User: What surface does this minibinder cover on its target, a DUF2249 domain-containing protein from the Terrabacteria group?

Target: MLAAPTGLVLDIRGLTPAMRRPVVFAVVDKMLELDCMDSIVVICDHDPSGLGYQLDLRRESRGRFEFDCDQRLDGAWVALIRRKI

Starting binder: SVPELERELIPVIKYVVKVLRSFFPDMKKDYGLEEAKEKGLDAVDDMKEQAMKAAEDEVRNVLGDSEDAKGAIERLKKEGAKDFGEFKKEVRAA

Folding the sequences together gives this model.
Amino acid sequence: MLAAPTGLVLDIRGLTPAMRRPVVFAVVDKMLELDCMDSIVVICDHDPSGLGYQLDLRRESRGRFEFDCDQRLDGAWVALIRRKI
Amino acid sequence: SVPELERELIPVIKYVVKVLRSFFPDMKKDYGLEEAKEKGLDAVDDMKEQAMKAAEDEVRNVLGDSEDAKGAIERLKKEGAKDFGEFKKEVRAA
Repeated sequence: MLAAPTGLVLDIRGLTPAMRRPVVFAVVDKMLELDCMDSIVVICDHDPSGLGYQLDLRRESRGRFEFDCDQRLDGAWVALIRRKI
Repeated sequence: SVPELERELIPVIKYVVKVLRSFFPDMKKDYGLEEAKEKGLDAVDDMKEQAMKAAEDEVRNVLGDSEDAKGAIERLKKEGAKDFGEFKKEVRAA
């Protein structure tokens, strides 16, 4: 599912928790605006399903993306956020 | 505390600039250099506005409307102007 992402990789594990969602939301909004990027891979230290849920609540992004996630063997979580065509 | 909060937020500002820098090669490939410069400068302004607002909101959330909050916000604005401004110069020189 996530073996060879060609889009932007956003590793949020180094960000203070309060800023993680604002940064992801800003990047997703920019992806949806620009024609040159179709996907974002988010690397995080916990299950990112809440992030997917939050993106579905936002008027700016609801209905405009697909969200998938899985856990790597090293324990890190990886979410793929892909713009709907 | 004020020093601790700044130590947590300044790296976020730098990270947003790093993300913007990673957009630019794809923009150049897809739009061509001149349009990528225009769109890149717009993206810097947009991402700066969003990131700085979020950081300032967090300062107010932690420190309220105190003089400490005002000082922290001013220092974060200086950092943002520096870091985003340096990348804007890089885009213009591309």

Advisor: Its two helices cover a largely hydrophobic patch. The target contributes strand residues L8 and L10, a helical face including M19, A26 and K30, and loops around L15 and C36. All structures and outcomes here come from computation, not measurement.

User: Which way does affinity move with binder edit A55K?

Advisor: Sharply downward, in the prediction. Binder A55, on helix 2, only grazes target M19, and with lysine the complex has no reliable modelled arrangement. A long, charged side chain probably fits poorly beside that methionine.

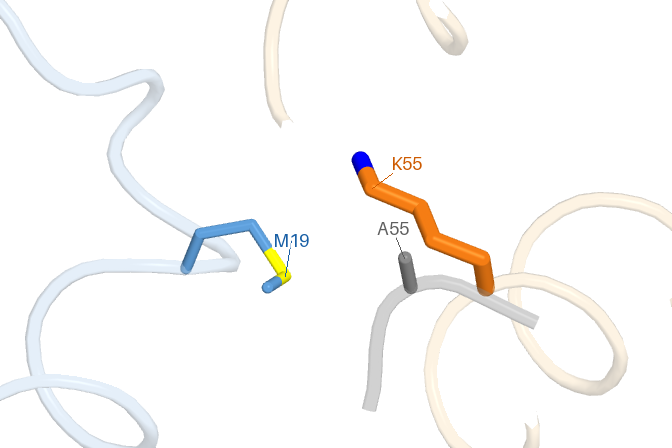
A55K beside target M19, overlaid on the earlier pose, with the old side chain gray, the new one orange and the target's residues blue. Throughout, dashed lines are the polar contacts of just the one model drawn; the discussion ignores those that don't recur across predictions.

User: Which binds more tightly, the E56P candidate or the current lead?

Advisor: The lead, still the starting design, by a wide predicted margin. Binder E56 makes no consistent target contact, yet proline leaves the binder's placement uncertain. It likely disrupts helix 2, since proline cannot donate a backbone hydrogen bond.

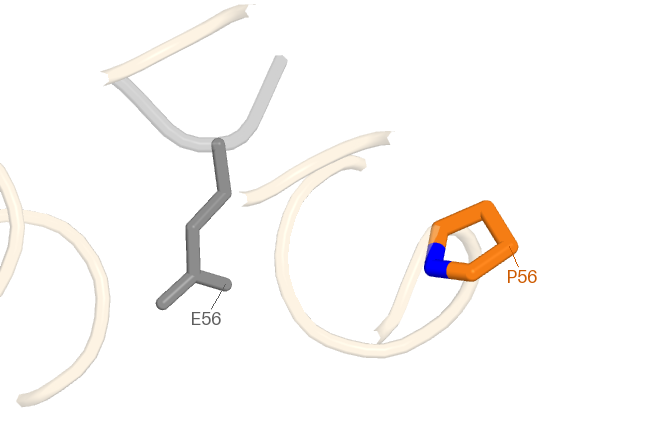
E56P overlaid on the earlier pose, with no target residue near enough to draw.

User: Should Y15R go into affinity maturation?

Advisor: No; it is predicted to undermine binding badly. Binder Y15, on helix 1, rests against target L10 and L15 and hydrogen-bonds to the backbone of target D11. Arginine yields no dependable docking, perhaps because its charge suits those leucines poorly.

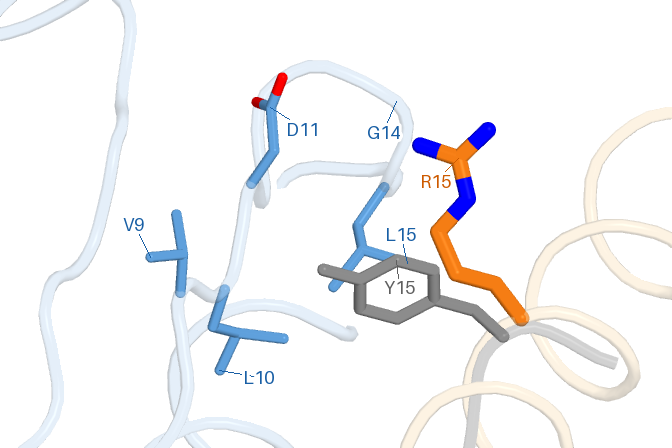
Y15R with target V9, L10, D11, G14 and L15.

User: Would D30A tighten or loosen the grip?

Advisor: Tighten it greatly, by prediction, making this candidate the current lead. Aspartate and alanine at this helix 1 position both touch target C36. The gain may come from no longer pressing a carboxylate against the cysteine, and from alanine's preference for helices.

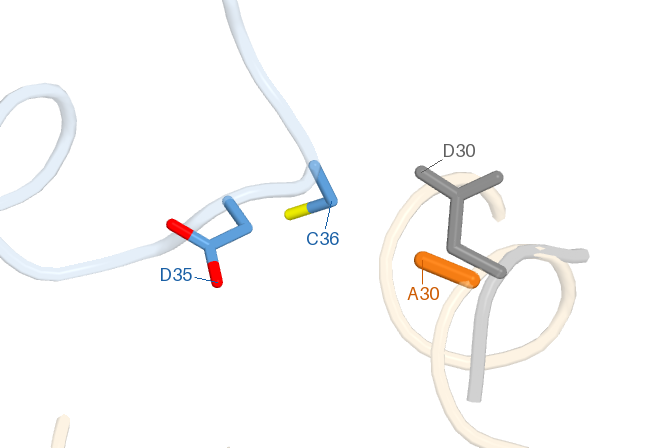
D30A with target D35 and C36.

User: Were this new lead to carry Y15R, how would it fare?

Advisor: Far worse, the prediction says. The tyrosine's leucine contacts and backbone hydrogen bond again give way to an uncertain placement, so D30A does not appear to compensate.

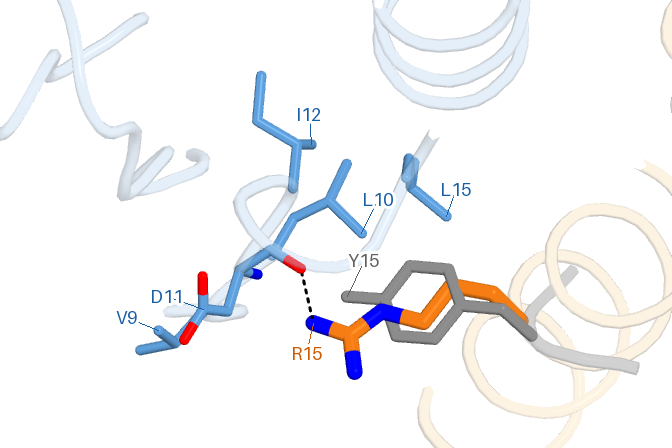
Y15R with target V9, L10, D11, I12 and L15.

User: Where does Y15H take the affinity?

Advisor: Steeply down, as computed. Histidine still meets target L10 and L15 but loses the hydrogen bond to target D11, and binder A55 loses contact with target M19. The smaller ring probably cannot match tyrosine's reach.

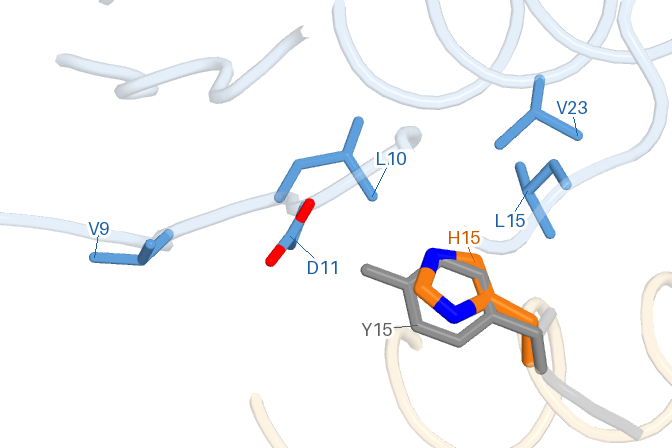
Y15H with target V9, L10, D11, L15 and V23.

User: Between V19M and the current lead, which holds on more tightly?

Advisor: Neither; their predicted binding looks equivalent, so valine stays. This helix 1 position trades contact with target L10 for target L8 and V27. Binder F23 also gains target C36, while binder D42 forms a salt bridge with target K30 but nears the like-charged target E33. These shifts may cancel out.

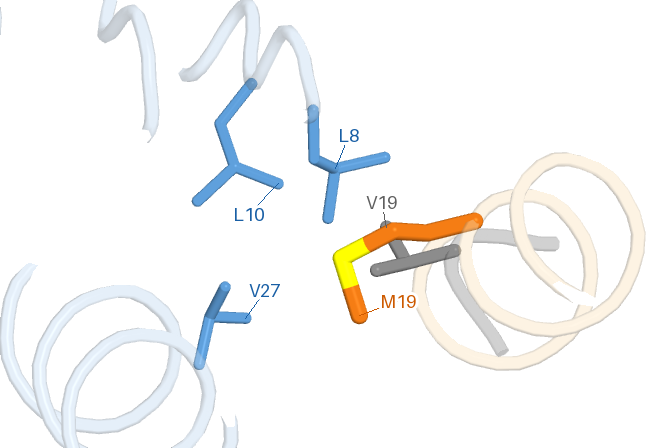
V19M with target L8, L10 and V27.

User: Does K48Y belong in the maturation round?

Advisor: No; predicted binding suffers greatly. Neither lysine nor tyrosine at this helix 2 position keeps contact with the target, so the contacts do not explain the drop.

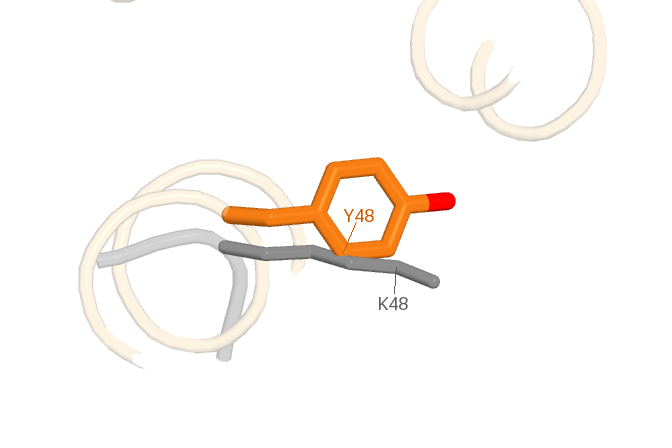
K48Y, with no target residue near enough to draw.

User: Would Y31V strengthen or weaken the hold?

Advisor: Weaken it considerably, in the model. Binder Y31, on helix 1, hydrogen-bonds to the backbone of target D35 and leans on target C36. Valine does neither and is probably too short to reach that loop. New contacts from binder Y15 to target V23 and binder K39 to target L34 do not make up the loss.

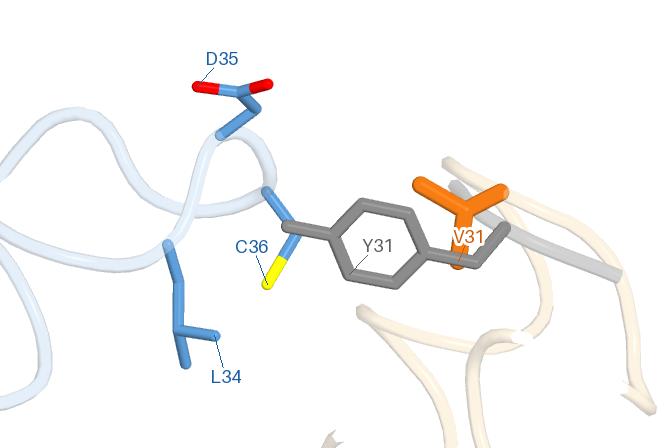
Y31V with target L34, D35 and C36.

User: How would a binder carrying D26L fare against the target?

Advisor: It is predicted to do better, and it becomes the current lead, retaining D30A. Binder D26, on helix 1, just brushes target C36, whereas leucine nestles against target L8, C36 and M37. A nonpolar side chain plausibly suits this greasy patch better than a charge.

Other contacts shift too. Binder Y15 trades target L10 for V23, binder F23 and D46 gain packing against target C36 and K30 respectively, and binder M27 leaves target L34.

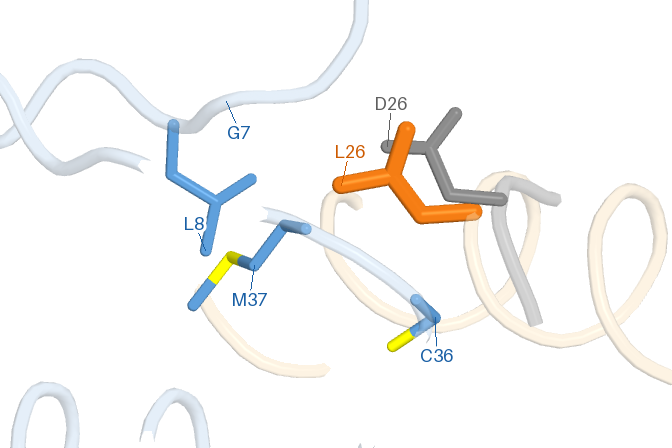
D26L with target G7, L8, C36 and M37.

User: In which direction does D42K move affinity?

Advisor: Predicted affinity stays about level, so the lead is unchanged. Binder D42, on helix 2, has no regular partner on the target. Lysine forms a salt bridge with target E33 but sits near target K30, so repulsion may offset attraction.

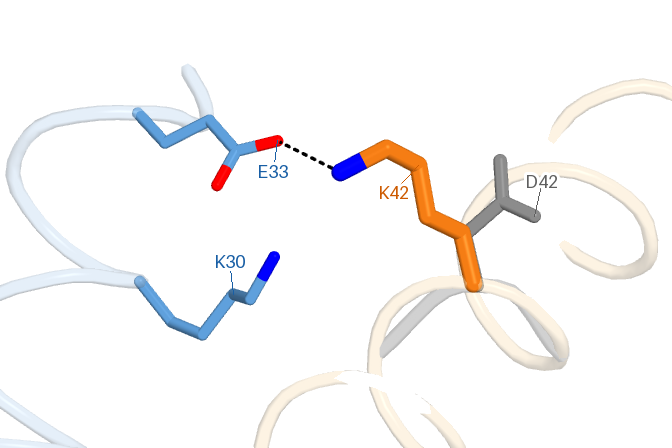
D42K with target K30 and E33.

User: Compare F23D with the current lead: which binds more tightly?

Advisor: The lead is predicted to, by far. Binder F23, on helix 1, sits among target L8, K30, L34, C36 and M37. Aspartate gives no trustworthy bound arrangement, probably because it puts a small, charged group into a mostly nonpolar pocket.

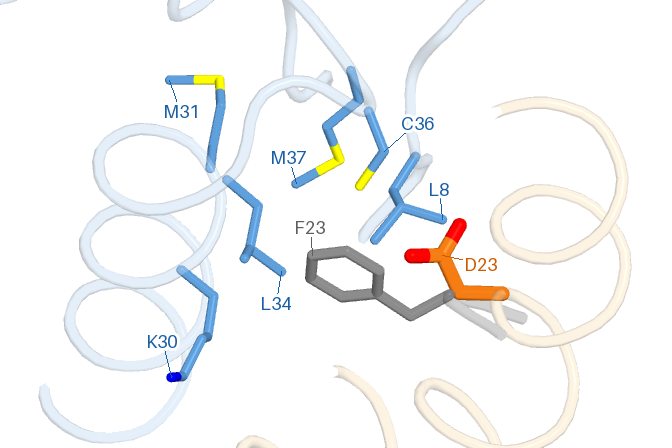
F23D overlaid on the earlier pose, with target L8, K30, M31, L34, C36 and M37.

User: Should F23Q be taken into maturation?

Advisor: No; it is expected to harm binding severely. Glutamine touches target L8 and M31 but gives up the ring's other partners. Among several nearby shifts, binder L26 loses target L8 and M37. Even an uncharged polar group seems a poor substitute for the ring's hydrophobic bulk.

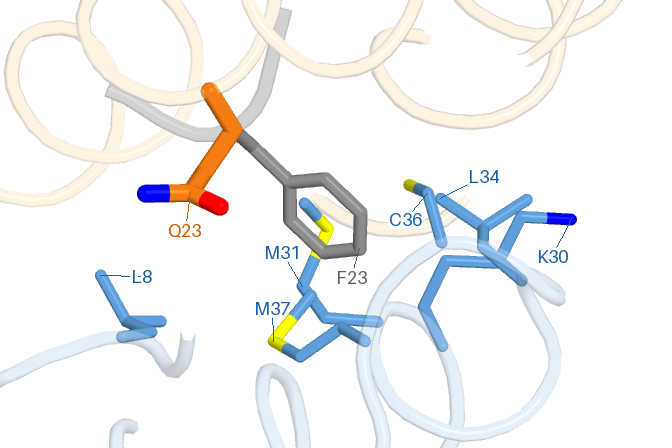
F23Q with target L8, K30, M31, L34, C36 and M37.

User: Does V12L make the grip tighter or looser?

Advisor: Much looser, as modelled. Both side chains contact target M19 from helix 1. With leucine, binder A55 loses that methionine, although binder E58 gains it and binder F23 and M27 pick up target V27 and L34 respectively. The contacts give no clear cause, but extra bulk may disturb the fit around target M19.

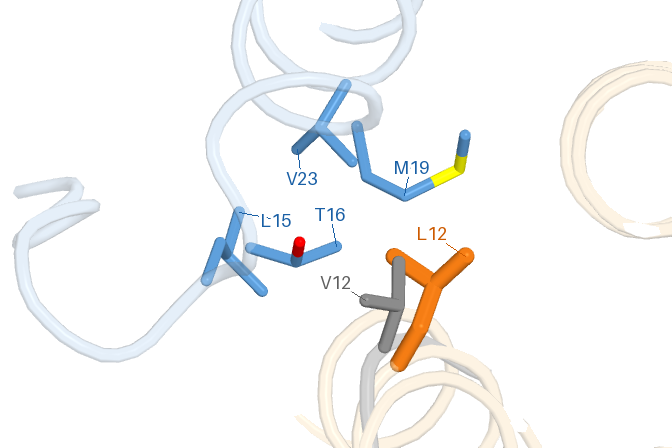
V12L with target L15, T16, M19 and V23.

User: If the binder carried M47Y, how would it compare with the current lead?

Advisor: Worse, according to the prediction. Binder M47, on helix 2, lies against target A26 and K30. Tyrosine keeps both and adds target V27, while binder M27 gains target L34. Added contact does not help here, possibly because a rigid ring adapts less well than methionine.

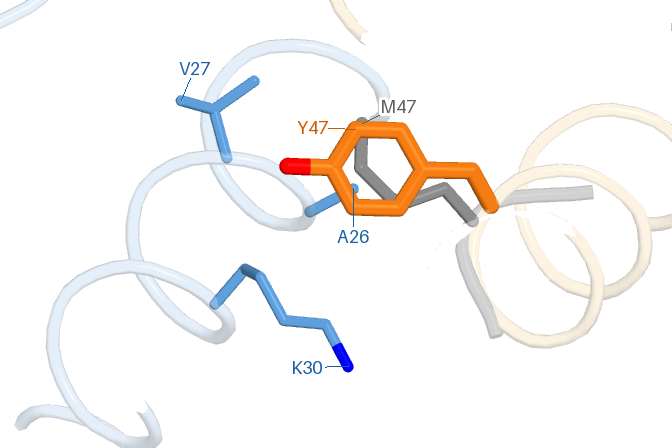
M47Y with target A26, V27 and K30.

User: Which way does affinity go with Q50A?

Advisor: Nowhere much, by prediction, so glutamine stays. Binder Q50, on helix 2, rests on target A26, which alanine only skims. That contact seems to contribute little.

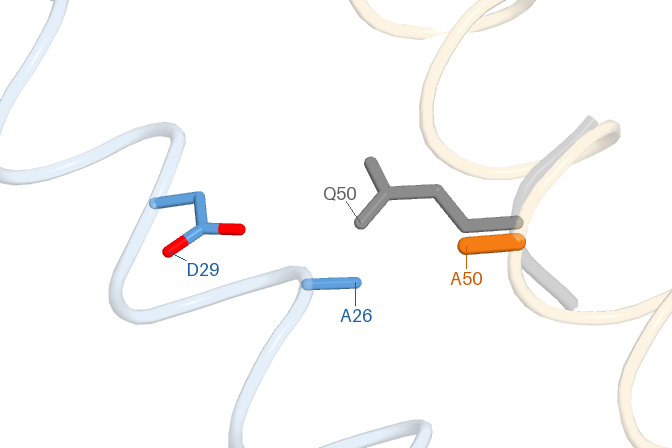
Q50A with target A26 and D29.

User: Which candidate is best overall, and what does this target want from a binder?

Advisor: D26L/D30A ranks best, with a confidently modelled interface and far better predicted binding than the start.

Final binder: SVPELERELIPVIKYVVKVLRSFFPLMKKAYGLEEAKEKGLDAVDDMKEQAMKAAEDEVRNVLGDSEDAKGAIERLKKEGAKDFGEFKKEVRAA

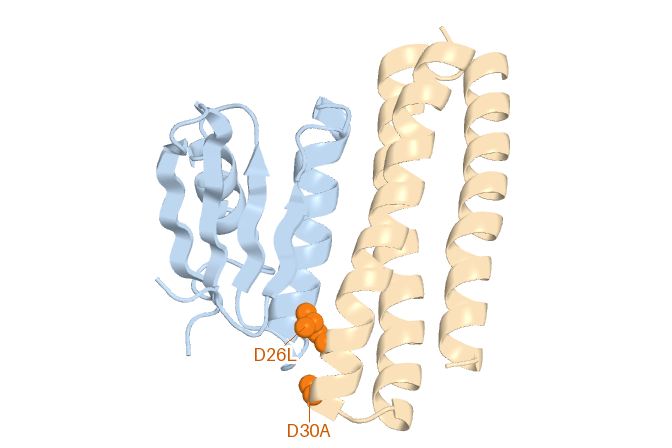
The final complex, with the target pale blue, the binder pale orange and the D26L/D30A side chains as orange spheres.

The predictions favor a nonpolar face on helix 1 against the target's L8, C36 and M37 patch: phenylalanine at binder position 23, leucine at 26 and alanine at 30. Flanking it, they favor binder Y15 and Y31, which reach the target's backbone with hydrogen bonds. Around target M19 they prefer compact binder V12 and A55, and against target A26 and K30, flexible binder M47.

Binder positions 19, 42 and 50 tolerate the edits tried, without predicted gain. The predictions argue against charged or polar groups in the hydrophobic patch, replacing either tyrosine, extra bulk at binder positions 12, 47 or 55, proline within helix 2 and, for unclear reasons, tyrosine at binder position 48.